Interviewer: The target is a cupin domain-containing protein, or possibly one domain of it: MSIETSRPVQQRTVETVSARAVTDEGAAQIQIREVFTGKDGAPTFAMRRFDVAPGGHTPFHVHAWEHEVYILDGEGELRLEDGVRPFKKGDALMVPAGVRHQFAGTQRGSLQFLCMIPVQENC

The starting design is a 69-residue minibinder: VSRKLSRREQIAAAIIRRVDRVHRRYFARAEAQGKSNFRANLTPAERRRLERLDRLERAAQKIYPPPPI

Co-folded model of the target and the binder:
């Protein structure tokens, strides 16, 4: 059987991971850090950190994969077609594939959350 | 999106934008009425329209996949 393969442990301080603005249509005042993705050898899910400035939000969009989210700091709301769900630091959310959604911060505060999605071909 | 889109991708992107505009319009209407559940306020005709648009959006996303965000 296979003797071994190199599988190095990776460790990053998230603040050292490059932030980039999310410029996709419908996004505002939000940055993403791709902490570990398929490009780094992650086999199952990609870990991303989002930083949302006051008044910021993701697109109101839908896709064929889920989000698993943990709110690191701040508060905001998850906007859905069937309602709005407030969230705060320490909350965890799971948005199933096929559910249209938007994560939004507050007008005055910043929001930071960790988001895991399944590894995609380009992440 | 700096690369040149194919004709098929341009059409798919336009479909996705159209579906997004319809969802935003219904969301805004519900907000103006003080309601958070816009799906509950759709007429049967509006519900059928949105269901068709959702199917078109899914098909378009196979041609022009959403960004992984």
């Amino acid at each position: 059987m296979s003797i071994e393969t190199s599988r190095p442990v990776q460790q990053r301080t998230v603040e050292t991971v490059s932030a980039r603005a999310v410029t996709d249509e419908g996004a505002a005042q939000i940055q993403i850090r791709e902490v570990f993705t398929g490009k780094d050898g992650a086999p199952t899910f990609a870990m991303r950190r989002f930083d949302v400035a006051p008044g910021g939000h993701t697109p109101f969009h839908v896709h064929a994969w889920e989000h698993e989210v943990y709110i690191l700091d701040g508060e905001g709301e998850l906007r859905l077609e069937d309602g709005v769900r407030p969230f705060k630091k320490g909350d965890a959310l799971m948005v199933p594939a096929g559910v249209r959604h938007q994560f939004a911060g507050t007008q005055r505060g910043s929001l930071q959350f960790l988001c895991m999605i399944p590894v995609q071909e380009n992440c | 999106v700096s690369r040149k889109l194919s004709r098929r991708e341009q059409i798919a992107a336009a479909i996705i934008r159209r579906v997004d505009r319809v969802h935003r319009r219904y969301f805004a209407r519900a907000e103006a009425q003080g309601k958070s559940n816009f799906r509950a306020n759709l007429t049967p005709a509006e519900r059928r329209r949105l269901e068709r648009l959702d199917r078109l959006e899914r098909a378009a996303q196979k041609i022009y996949p959403p960004p992984p965000i």

Where do they meet?

Designer: The binder's two helices and the loop between them face target residues including Phe60, Arg100 and the stretch from Arg79 to Gly83. Its proline-rich tail lies near the target's Asp24, Arg48 and His61. All structures here are models, so every effect on binding is a prediction, not a measurement.

Interviewer: Taking that design as the reference, what does aspartate in place of the binder's Pro68 do?

Designer: It is predicted to destabilize the complex. Pro68 hydrogen-bonds through its backbone to the target's Arg48 and rests against Gln120 and Cys123. The aspartate design has no reliable pose, so I can only infer that a charged, more flexible residue suits this spot less well.

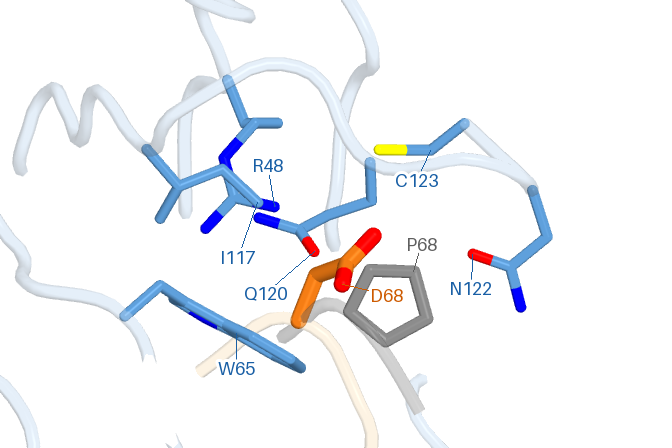
Aspartate in place of Pro68 near target Arg48, Gln120 and Cys123, with the old side chain gray, the new one orange and target residues blue. Each close-up shows one of several predicted models, with close polar atoms joined by dashes; the description keeps to bonds found in a majority of the models.

Interviewer: What about tyrosine in place of Ser36 with histidine in place of Arg39, in the connecting loop?

Designer: The pair is predicted to be damaging. Ser36 makes a backbone hydrogen bond with the target's Gly83, and Arg39 a salt bridge with its Glu81. Mostly neutral histidine would replace that charge poorly, but the new pose is uncertain and neither substitution is tested alone.

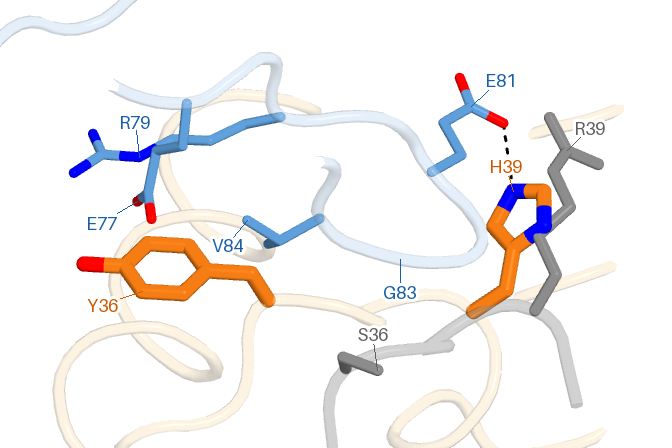
Tyrosine in place of Ser36 and histidine in place of Arg39, near target Glu81 and Gly83.

Interviewer: And arginine in place of Glu31, on the first helix?

Designer: That is predicted to stabilize the complex, and it becomes the reference. Glutamate has no consistent partner, whereas arginine forms a salt bridge with the target's Glu77, and the binder's Phe27 gains contact with target Val84. These gains may outweigh having the target's positive Arg79 close by.

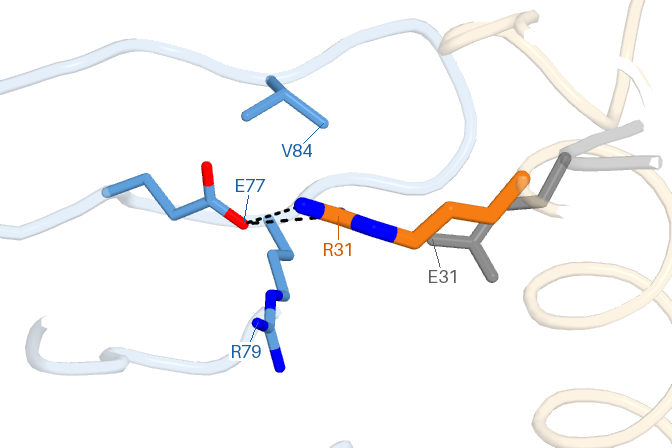
Arginine in place of Glu31, with target Glu77, Arg79 and Val84.

Interviewer: How does tryptophan in place of Phe27 fare alongside alanine in place of Phe38?

Designer: Together they are predicted to be highly advantageous, so both join Arg31 in the reference. Tryptophan still lies against the target's Phe60 and Arg79. It gives up Val84 but hydrogen-bonds to the backbone of Leu80, which phenylalanine, lacking a ring NH, cannot do. Ala38 sheds the old ring's packing on target Phe60 and Glu81 while keeping the backbone bond to Glu81. This design cannot divide the credit between them.

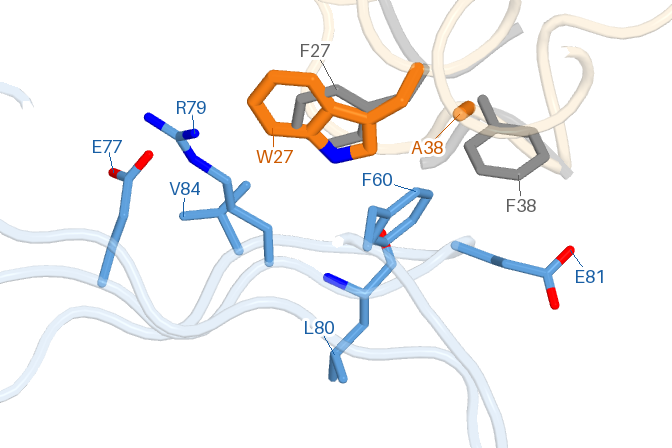
Tryptophan in place of Phe27 and alanine in place of Phe38, with target Phe60, Arg79, Leu80 and Glu81.

Interviewer: What happens with histidine in place of the loop's Asn37?

Designer: It is predicted to destabilize the complex greatly. Asparagine hydrogen-bonds to the backbone of the target's Asp82. Histidine bonds to Glu81's backbone instead, and the binder's Ser36 and Ala38 lose their backbone bonds to target Gly83 and Glu81. The ring seems to disturb the fit of the whole segment.

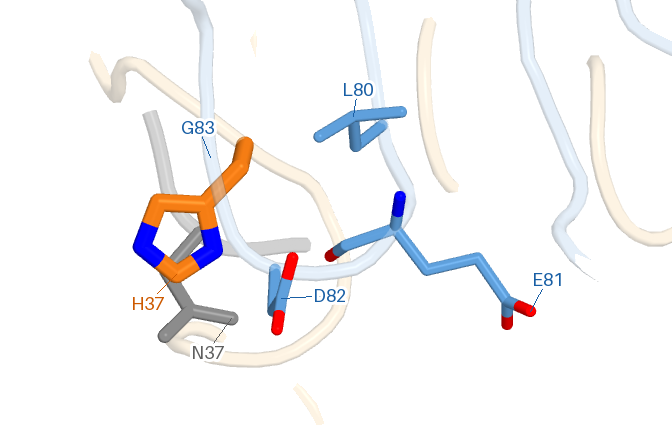
Histidine in place of Asn37, beside target Glu81, Asp82 and Gly83.

Interviewer: At the tip of the tail, what about tyrosine in place of Ile69?

Designer: That is predicted to be very damaging. Isoleucine nestles against the target's Val22, Phe50 and His61, with a backbone hydrogen bond to His67. Tyrosine keeps these, also reaches Asp24 and Ile32, and adds a backbone bond to His63. The contacts don't explain the result, though a large polar ring may fit less comfortably than a branched hydrocarbon.

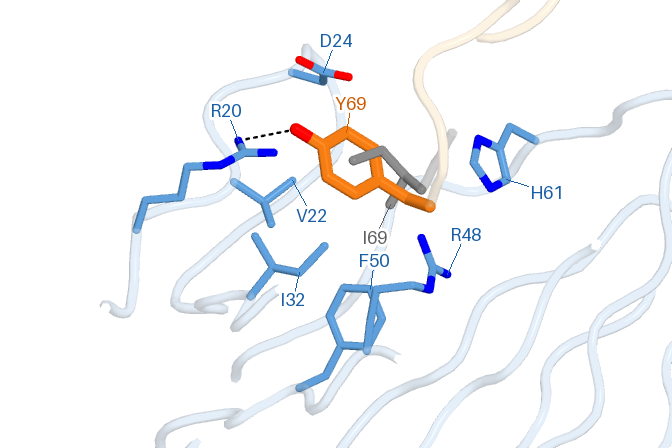
Tyrosine in place of Ile69, among target Val22, Asp24, Ile32, Phe50 and His61.

Interviewer: Suppose the first helix has alanine in place of Val19 and phenylalanine in place of Trp27?

Designer: The combination is predicted to destabilize the complex severely. Val19 only grazes the target's Arg100, and alanine has no regular contact. Phenylalanine still meets target Phe60 and Arg79 but loses the bond to Leu80. That loss is a plausible cause, although alanine may contribute.

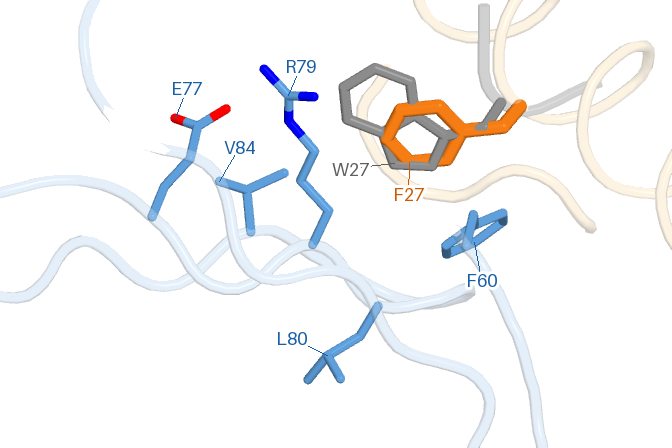
Phenylalanine in place of Trp27, with target Phe60, Arg79 and Leu80.

Interviewer: And alanine in place of His23, on the same helix?

Designer: The prediction is that it does considerable damage. Histidine sits against the target's Phe60, Glu81 and Arg100 and hydrogen-bonds to Arg100. Alanine merely brushes that arginine, and the binder's Arg24 also leaves Phe60. A methyl group can replace neither the ring's surface nor its polar atoms.

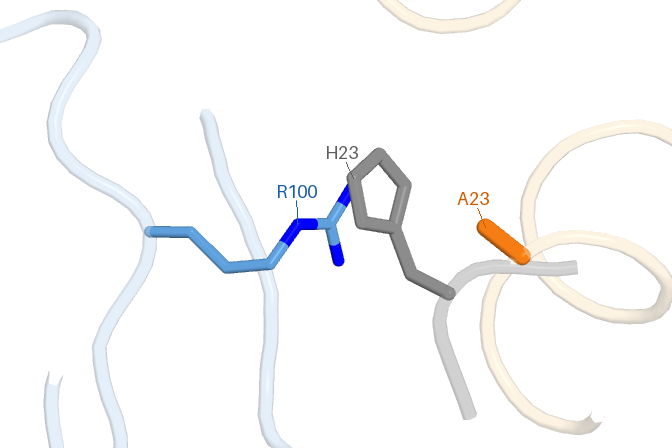
Alanine in place of His23 near target Arg100, with the old binder laid onto the new pose.

Interviewer: What does tyrosine in place of Asn37 do?

Designer: It is predicted to be strongly destabilizing. Tyrosine leans on the target's Phe60 and Glu81 and makes a backbone bond with Gly83, but the bond to Asp82 disappears. The binder's Ser36 loses its own bond to Gly83, and its Asp20 loses a salt bridge to target Arg100. As with histidine, a ring apparently rearranges a loop that the small amide holds in position.

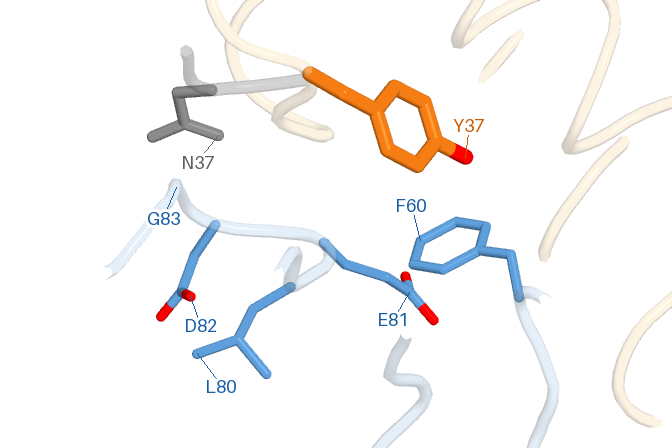
Tyrosine in place of Asn37, with target Phe60, Glu81, Asp82 and Gly83.

Interviewer: How about phenylalanine in place of Trp27 with serine in place of Ala40?

Designer: This design is predicted to be much less stable as a complex. Neither residue at loop position 40 touches the target consistently, while position 27 again loses its bond to the target's Leu80. That recurring loss suggests tryptophan matters, though serine could affect the loop indirectly.

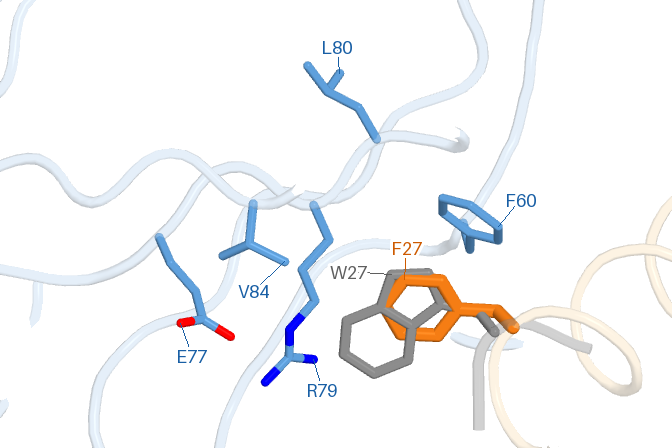
Phenylalanine in place of Trp27, near target Phe60, Arg79, Leu80 and Val84.

Interviewer: What if histidine in place of Asn37 is combined with tyrosine in place of Ile69?

Designer: Heavy damage is predicted. The substitutions alter the binder's contacts with the target's Asp82 and with its Val22, Phe50 and His61 patch. No trustworthy pose emerges to show what replaces them, but each is also unfavorable alone.

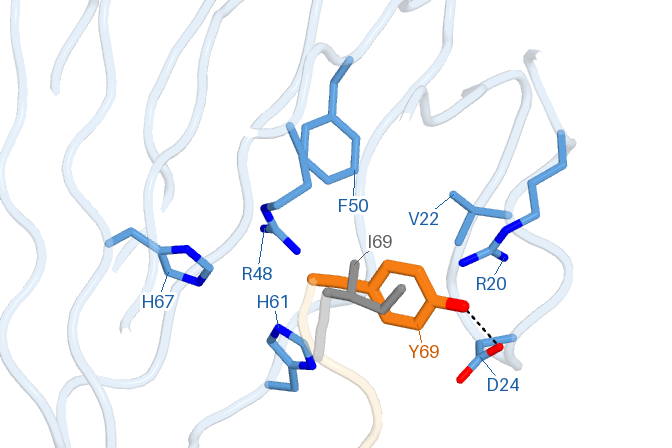
Tyrosine in place of Ile69, near target Val22, Phe50, His61 and His67.

Interviewer: And lysine in place of Arg24, on the first helix?

Designer: It is predicted to destabilize the complex sharply. Arginine forms a salt bridge with the target's Glu25 and lies against Phe60, while lysine holds neither contact. The binder's Asp20 also loses target Arg100, and its His23 loses Phe60. Since the charge is unchanged, the reach and flat shape of arginine's guanidinium group probably matter.

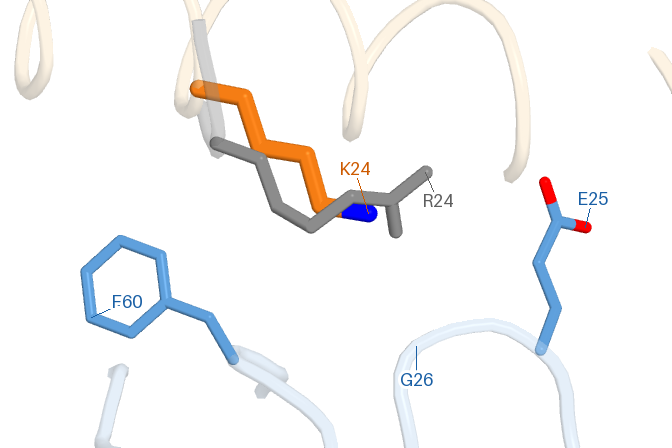
Lysine in place of Arg24, with target Glu25, Gly26 and Phe60.

Interviewer: What comes of alanine in place of His23 together with tyrosine in place of Ile69?

Designer: They are predicted to be very damaging. Alanine again keeps only a glancing contact with the target's Arg100. Tyrosine occupies isoleucine's patch, this time without the backbone bond to target His67, and the binder's Trp27 slips off target Arg79. Both ends of the interface appear weakened in the model.

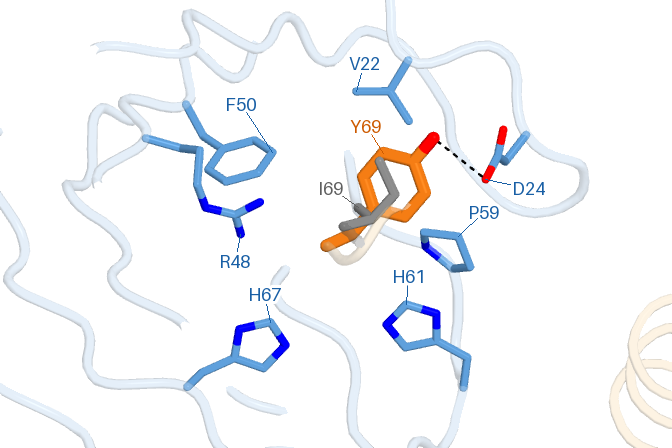
Tyrosine in place of Ile69, with target Val22, Phe50, His61 and His67.

Interviewer: And alanine in place of His23 with phenylalanine in place of Trp27?

Designer: That is predicted to destabilize the complex, though less drastically than Ala23 alone. The hydrogen bonds to the target's Arg100 and Leu80 both go. Alanine still packs against Arg100, and phenylalanine lies on Phe60 and Glu81. Some repacking may soften the loss, but the contacts don't clearly explain the milder result.

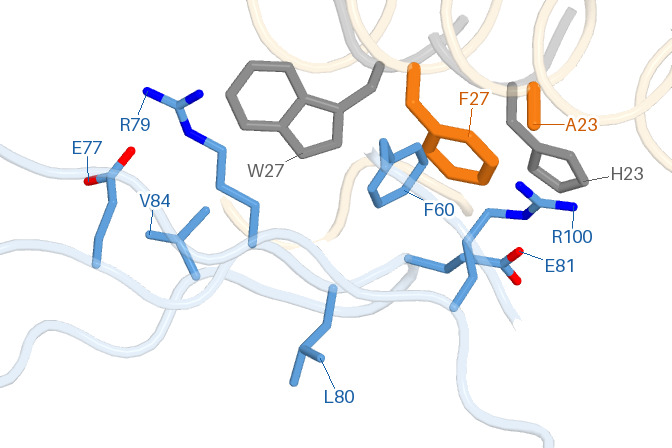
Phenylalanine in place of Trp27 and alanine in place of His23, with target Phe60, Leu80, Glu81 and Arg100.

Interviewer: On the second helix, what about tyrosine in place of Gln61?

Designer: It is predicted to be highly damaging. Glutamine hydrogen-bonds to the backbone of the target's Val62. The tyrosine design cannot be placed with confidence, so the idea that a rigid ring fails to reproduce that bond remains an inference.

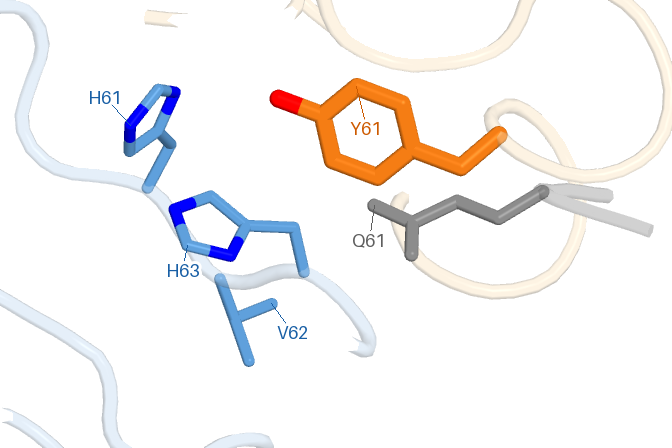
Tyrosine in place of Gln61, beside target His61, Val62 and His63.

Interviewer: And arginine in place of Gln61?

Designer: A large destabilization is predicted here too, again without a dependable pose. Arginine can donate hydrogen bonds, but it is longer and charged. Both replacements are bigger than glutamine, suggesting that the approach to the target's Val62 calls for a particular size and geometry.

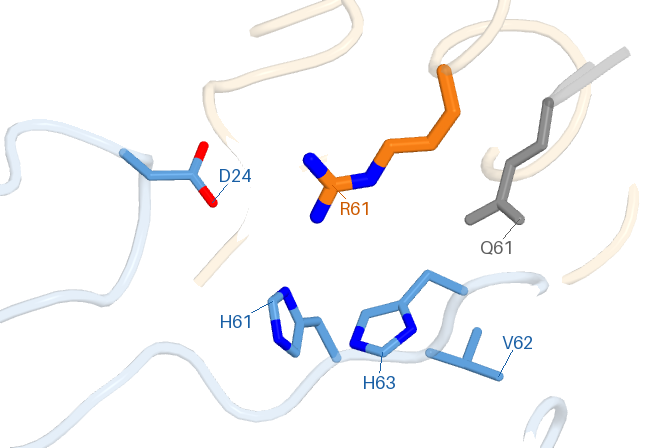
Arginine in place of Gln61, with target Asp24, His61, Val62 and His63.

Interviewer: What about tyrosine in place of Pro68 with leucine in place of Ile69?

Designer: The pair is predicted to destabilize the complex substantially. The reference tail makes backbone bonds to the target's Arg48 and His67, while this design's placement is unresolved. Losing proline's rigidity would fit the aspartate result, but leucine's different branching could also matter.

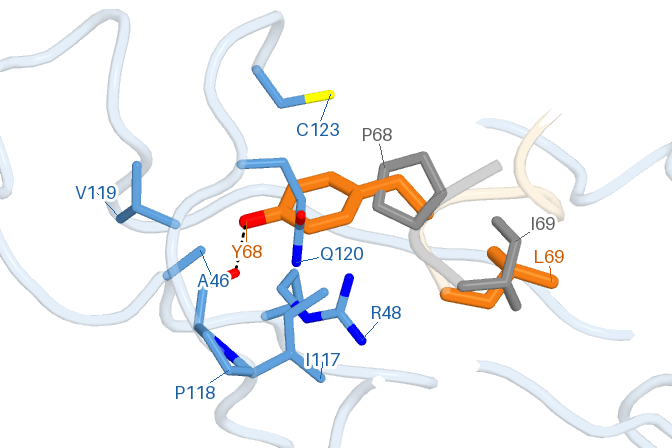
Tyrosine in place of Pro68 and leucine in place of Ile69, near target Arg48, Ile117 and Gln120.

Interviewer: Which design comes out best overall?

Designer: The one carrying Trp27, Arg31 and Ala38: VSRKLSRREQIAAAIIRRVDRVHRRYWARARAQGKSNARANLTPAERRRLERLDRLERAAQKIYPPPPI

It is predicted to bind far better than the start, with a confidently modelled interface. Arg31's salt bridge to target Glu77 does not show in this model, so that explanation stays tentative.

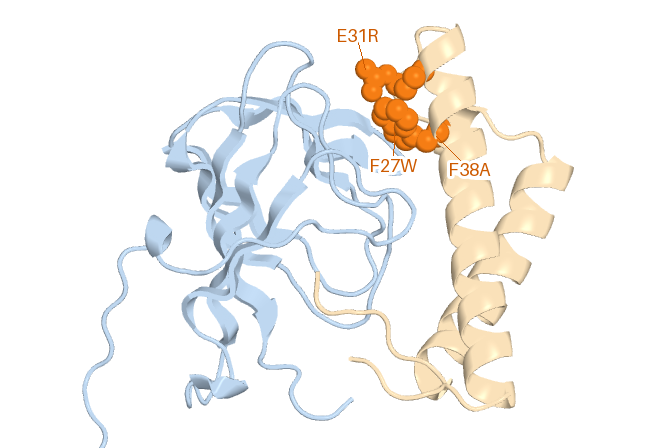
The whole final complex, with the target pale blue, the binder pale orange and side chains that differ from the start as orange spheres.

Interviewer: So what does this target want from a binder?

Designer: The predictions favor side chains that both pack and make polar contacts around the target's Phe60: binder His23 bonding to Arg100, Arg24 pairing with Glu25, and Trp27 reaching Leu80's backbone. They also prefer arginine to glutamate at binder position 31.

In the connecting loop, they favor backbone pairing with target Glu81 and Gly83, a compact amide at 37 and arginine at 39, though that is never changed alone. Alanine suffices at 38 alongside Trp27. Further along, they favor Gln61 against the target's Val62, a rigid Pro68, and a branched, nonpolar Ile69 against target Val22, Phe50 and His61.

They argue against rings at binder position 37, larger residues at 61, tyrosine at 69, alanine at 23, and even the conservative-looking lysine at 24 or, probably, phenylalanine at 27. In these models, touching more of the target does not by itself make a better binder.